# A nanobody against a Sphingomonadales DUF559 domain-containing protein

Target sequence: MTLPEVLLWQLLKSRPTGLKFRKQHPIGDLVADFYCDATKTVIEVDGVVHDLGTQPESDLKRDTVLRARGYRVVRIPAVEVLRDPTAMVEAILAACHSAPPPSALRAATSPGGGGS

Starting nanobody: QVQLVESGGGLVQAGGSLRLSCAVSGRTFYTWATGWFRQAPGKEREFVATISRRDGSTLYADSVKGRFTISRDTAKNMVFLQMNSLKIEDTALYYCAVALIYLDEPNPNPALYTYWGQGTQVTVSS

Here is the predicted structure of the unmutated complex.
Amino acid sequence: MTLPEVLLWQLLKSRPTGLKFRKQHPIGDLVADFYCDATKTVIEVDGVVHDLGTQPESDLKRDTVLRARGYRVVRIPAVEVLRDPTAMVEAILAACHSAPPPSALRAATSPGGGGS
Amino acid sequence: QVQLVESGGGLVQAGGSLRLSCAVSGRTFYTWATGWFRQAPGKEREFVATISRRDGSTLYADSVKGRFTISRDTAKNMVFLQMNSLKIEDTALYYCAVALIYLDEPNPNPALYTYWGQGTQVTVSS
Repeated sequence: MTLPEVLLWQLLKSRPTGLKFRKQHPIGDLVADFYCDATKTVIEVDGVVHDLGTQPESDLKRDTVLRARGYRVVRIPAVEVLRDPTAMVEAILAACHSAPPPSALRAATSPGGGGS
Repeated sequence: QVQLVESGGGLVQAGGSLRLSCAVSGRTFYTWATGWFRQAPGKEREFVATISRRDGSTLYADSVKGRFTISRDTAKNMVFLQMNSLKIEDTALYYCAVALIYLDEPNPNPALYTYWGQGTQVTVSS
């Protein structure tokens, strides 16, 4: 595990708000950096990427596979974990506690984006 | 780090309009969403609107839907809130904030927003 991942794990292993997290969790042929089973949330720690506002294409394909399998995907910048790991854990917990999307992959449910 | 500067607040009569601006600068690569929140005196901060940087998708609080429009100018790293049909209850200090956590869809939870502006006051009079 990288240093940002170690810092996050030190906080996540304590089961904050009662949620249990797993590190380096296999999902099919993919390995998630962290995973919360109760909320089906995959947490990925992203290193530096090339373009402003652009996500690497491999991350998009990976996210699509995970979403098709019913997982929520949360991506956290490594540099912000180094700056303030506690704030990033609070953000992870907020994402985990959001309502999950309907089982039908968000097809035309609400123009306001509604649930998570 | 990321810096945010709000502008465009002021005093306006009920039924009037204002346009708020948020200039976002600094390390903006991870700014996946920019949102607006507001806080009236003696009340908790509440979500107003957010816009995704990735695809421009938006989310609005029910109290402002149909009256407020969030938009962005990607070239200038600016986000705007057009506020129409203003009501006395829209009086508040309005903050812009950026979310550095990538999510599948826009989300109103303030804990997802890492950097915040100083706020701009909007006062609606009768």

The site on this DUF559 protein includes a strand (R72 to I76), the following P77, and helical surfaces bearing R67, E80 and M88 to A95. The nanobody meets it mainly through CDR3. Numbering is sequential along each chain, and residues belong to the nanobody unless marked as the target's.

All structures and effects come from comparing computed models, and none is measured. Each mutant is built on and judged against the template, the best design so far.

## The helical surfaces and the neighboring strand

What is the expected effect of R53N/L100A on binding?

Result: Little change is expected, so the template stays. N53 loses the arginine's contact with target G53. Where leucine rests against target E80, A100 only grazes target P77 and E80. These lost contacts seem dispensable.

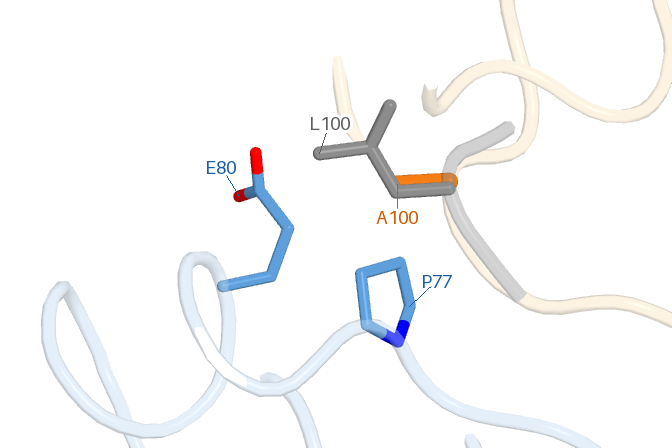
L100A near target P77 and E80, with the old side chain gray, the new one orange and target residues blue. The close-ups each come from a single predicted structure, whose polar contacts are dashed; the description keeps to bonds found in a majority of the models.

How would you describe the impact of F29E/L112I?

Result: Strongly positive, by prediction, and this becomes the template. E29 gives up the phenylalanine's contacts with target D51, L52 and T54, while I112 covers target A91, A94 and A95 as leucine does. The contacts neither explain the gain nor show which substitution supplies it.

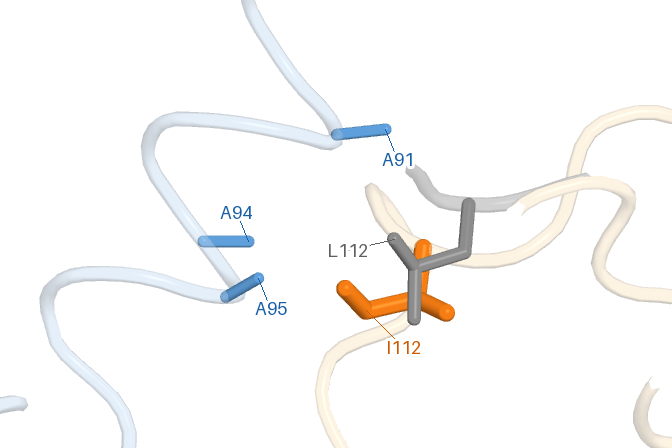
L112I beside target A91, A94 and A95.

Does Y30H/Y102W/L103F help or hurt?

Result: It hurts predicted binding. H30 keeps target P77 but loses target L52, and F103 still meets target V74. W102 retains the backbone hydrogen bond to target R75 but loses target L60 and the hydrogen bond to target R67. No single loss can be blamed.

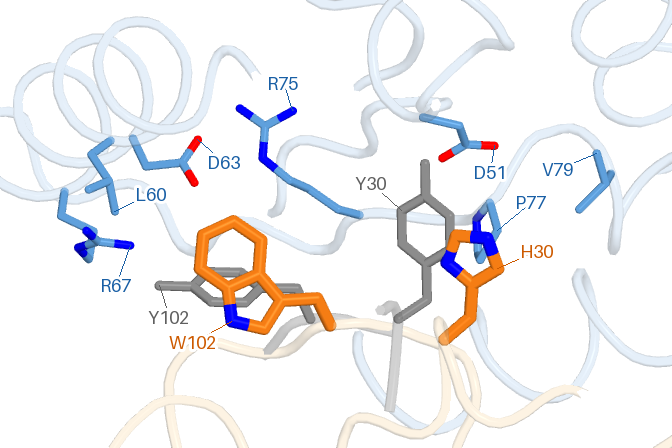
Y102W and Y30H with target L60, R67, R75 and P77.

Gain, loss or no change from L100V?

Result: A predicted gain, carried into the template. V100 keeps target E80 and adds target M88. The nanobody resettles, bringing T114 against target M88 while I112 leaves target A91. A compact, branched hydrophobic side chain may seat the loop better here.

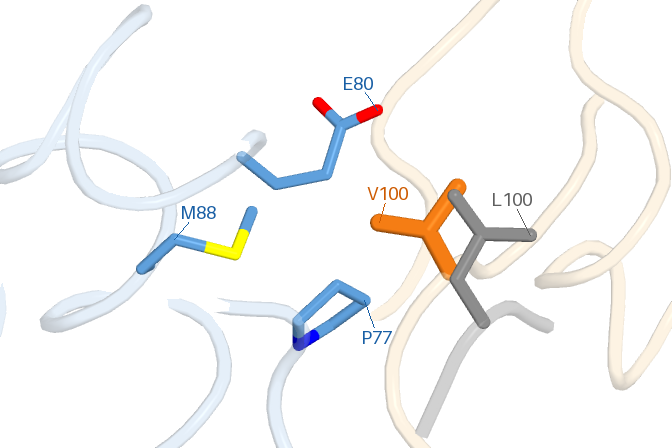
L100V among target P77, E80 and M88.

## Around target E80, R83 and R67

Is Y30V/S57H/Y115H harmful or helpful?

Result: Harmful, in the model. H115 still hydrogen-bonds to target E80 and R83 but loses tyrosine's packing against the glutamate, a possible cost of the smaller ring. V30 trades target V49 for target E80, and position 57 stays off the interface.

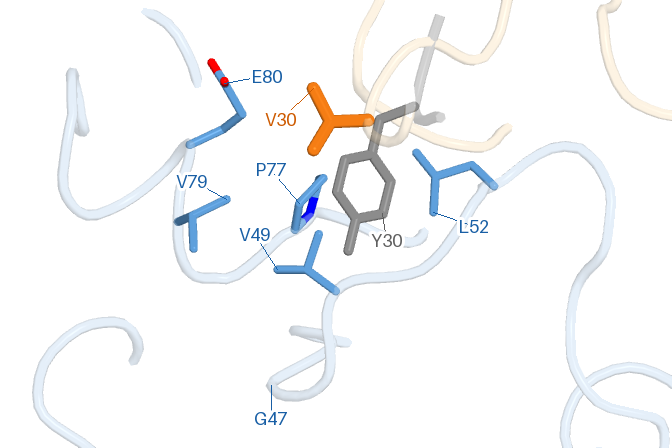
Y30V with target V49, P77 and E80.

Is P110R enhancing, neutral or detrimental for affinity?

Result: Neutral, as computed, and not kept. The nanobody moves, but neither proline nor arginine holds a contact with the target, which probably explains the indifference.

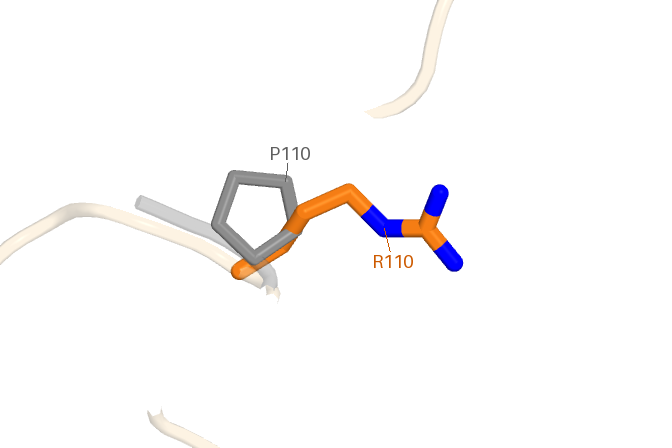
P110R, with no target residue near enough to draw.

What effect should we expect from Y30V/N109V/Y115R?

Result: Binding is expected to weaken greatly. V30 leaves target V49 and P77, while V109 keeps target A94. R115 replaces tyrosine's hydrogen bonds and packing with a salt bridge to target E80, but brings positive charge close to target R83. A neutral side chain may better suit this oppositely charged pair.

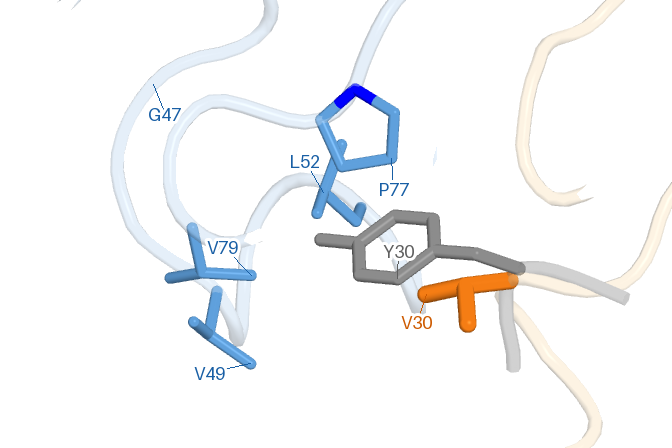
Y30V with target V49, P77 and V79.

What impact does D104E have?

Result: Negligible, by prediction, so D104 stays. Both acids lie against target R67 and form a salt bridge with it, suggesting that this pairing tolerates the extra length.

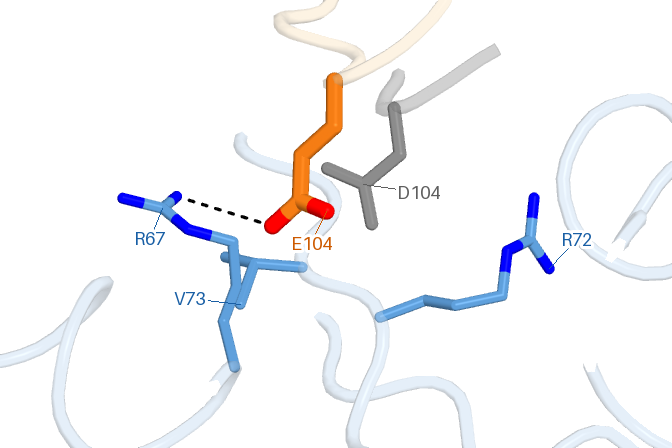
D104E near target R67, R72 and V73.

Does Y102H/Y115R help or hurt?

Result: It hurts modelled binding. H102 keeps the backbone bond to target R75 but loses the hydrogen bond to target R67. R115 again pairs with target E80 while approaching target R83, so repulsion may contribute.

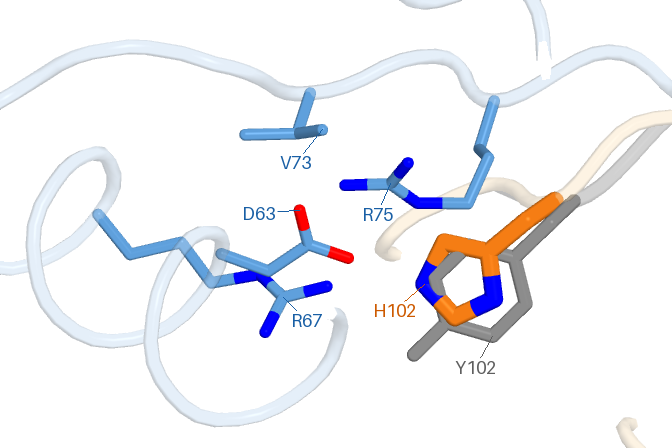
Y102H with target D63, R67 and R75.

## The CDR1 edge and the alanine-rich helix

Gain, loss or no change from E29D/Y30G?

Result: Essentially no predicted change, and the template stands. Neither acid at 29 engages the target, and glycine removes tyrosine's contacts with target V49 and P77. The ring at 30 therefore appears unnecessary.

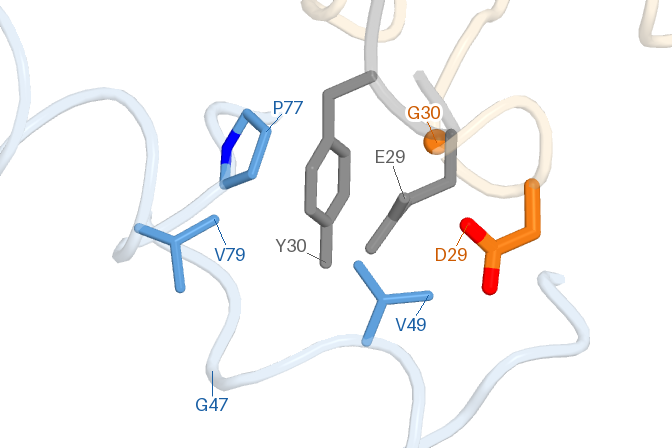
Y30G and E29D with target G47, V49, P77 and V79.

Is N107T/I112Y/Y115K harmful or helpful?

Result: Very harmful, according to the prediction. The mutant cannot be placed reliably, so its contacts are unknown. Tyrosine may be too bulky where I112 meets target A94 and A95, and lysine could repel target R83, but both ideas are conjecture.

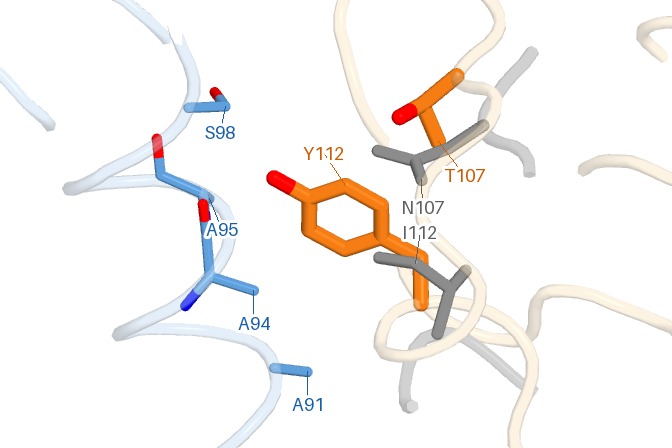
I112Y and N107T with target A91, A94, A95 and S98.

How would you classify Y30N/Y102E/I112V: enhancing, neutral or detrimental?

Result: Neutral for predicted affinity, and not adopted. N30 keeps target V49 and P77, while V112 loses target A95. E102 holds the backbone bond to target R75, drops the bond to target R67 and nears the like-charged target D63. New contacts, I101 with target V74 and L103 with target A95, may compensate.

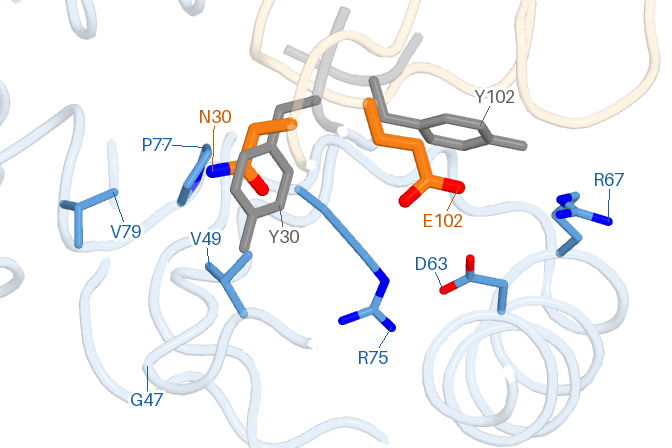
Y102E and Y30N with target V49, D63, R75 and P77.

What is S57H/N107F expected to do to binding?

Result: It is expected to diminish binding. Position 57 remains out of contact. N107 only skims target A94, A95 and S98, whereas F107 rests against that serine. A large nonpolar ring may suit this polar spot poorly, although the contacts show no clear cause.

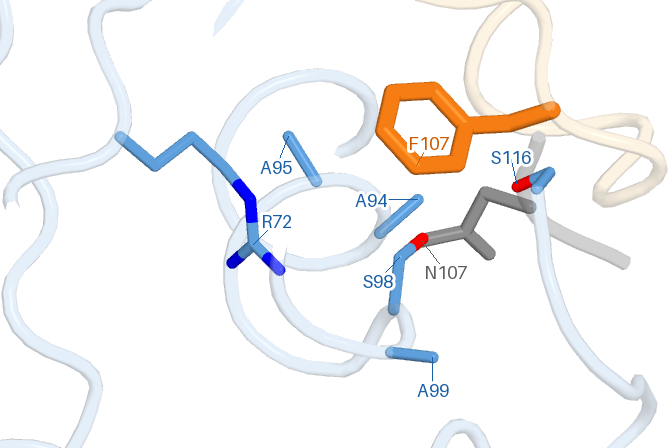
N107F near target A94, A95 and S98.

## The strand at target R75 and its surroundings

How would you describe the impact of D55S/Y102E/L103Y?

Result: Negligible in the model, leaving the template unchanged. Position 55 stays off the target, Y103 makes lighter contact with target V74 than leucine, and N107 gains a hydrogen bond to the backbone of target A94. E102 again keeps target R75 without bonding to target R67, suggesting that tyrosine's side-chain bond is expendable.

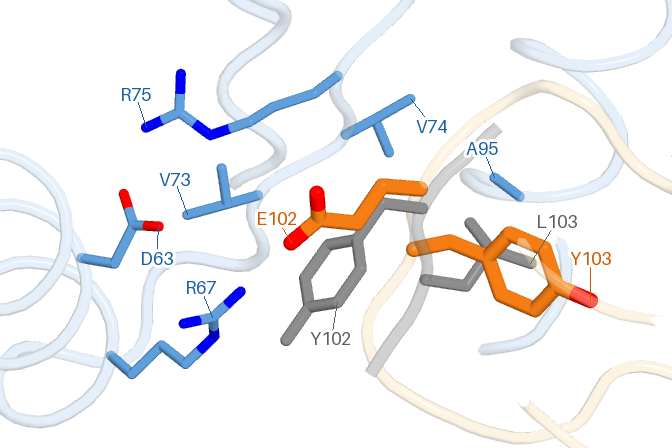
Y102E and L103Y with target D63, R67, V74 and R75.

Does Y30L/R53W/Y102Q help or hurt?

Result: It helps predicted binding, and all three substitutions enter the template. L30 keeps target P77 and exchanges target V49 for target V79 and E80, while V100 also reaches target P77. Position 53 has no lasting contact either way. Q102 loses the bond to target R67 but preserves the backbone pairing with target R75. Better packing around the proline may contribute, though no substitution is isolated.

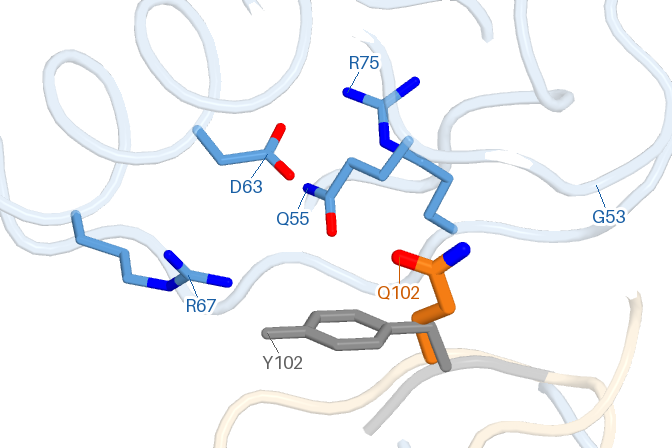
Y102Q with target D63, R67 and R75.

Gain, loss or no change from Q102R/I112V/T114G?

Result: A predicted loss. R102 gains a salt bridge to target D63 but sits near the positive target R67 and R75. V112 only brushes the target's alanines, G114 loses target M88, and V100 leaves target P77. Repulsion, thinner packing or both could be responsible.

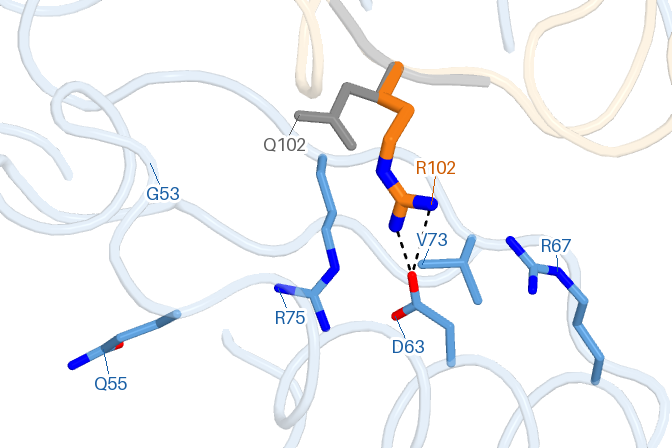
Q102R with target D63, R67 and R75.

## The whole interface

The best design carries F29E/Y30L/R53W/L100V/Y102Q/L112I. Its interface is confidently modelled, and it is predicted to bind far better than the start.

Final nanobody: QVQLVESGGGLVQAGGSLRLSCAVSGRTELTWATGWFRQAPGKEREFVATISWRDGSTLYADSVKGRFTISRDTAKNMVFLQMNSLKIEDTALYYCAVAVIQLDEPNPNPAIYTYWGQGTQVTVSS

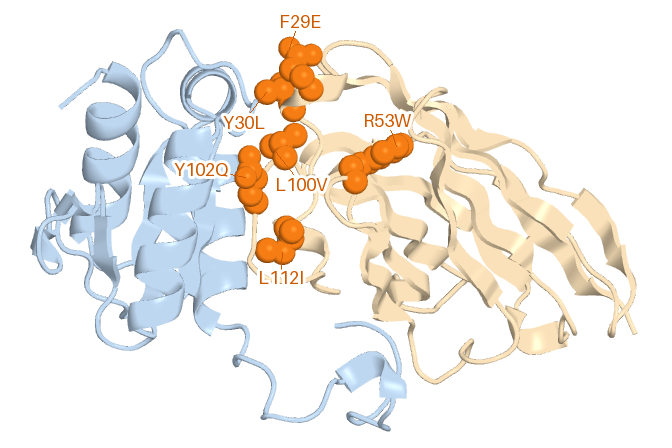
The final complex, with the target pale blue, the nanobody pale orange and side chains that differ from the start as orange spheres.

The predictions favor a CDR3 that pairs its backbone with target R75 and lays aliphatic side chains on the nearby hydrophobic surface. V100 meets target P77 and M88, I101 and L103 share target V74, and I112 covers target A94 and A95. Only valine at 100 shows its benefit alone. I112 arrives together with E29, and L30 with W53 and Q102.

Around this core, they favor an acid at 104 facing target R67, threonine at 114 against target M88, and tyrosine at 115 bridging target E80 and R83. Position 102 accepts tyrosine, glutamine or glutamate, so its backbone bond seems to matter more than a side-chain bond.

Every mutant that replaces Y115 fares worse, making positive charge there a particular suspect. The predictions also caution against arginine at 102, aromatic bulk at 107 or 112, and glycine at 114, although each is seen only alongside other substitutions.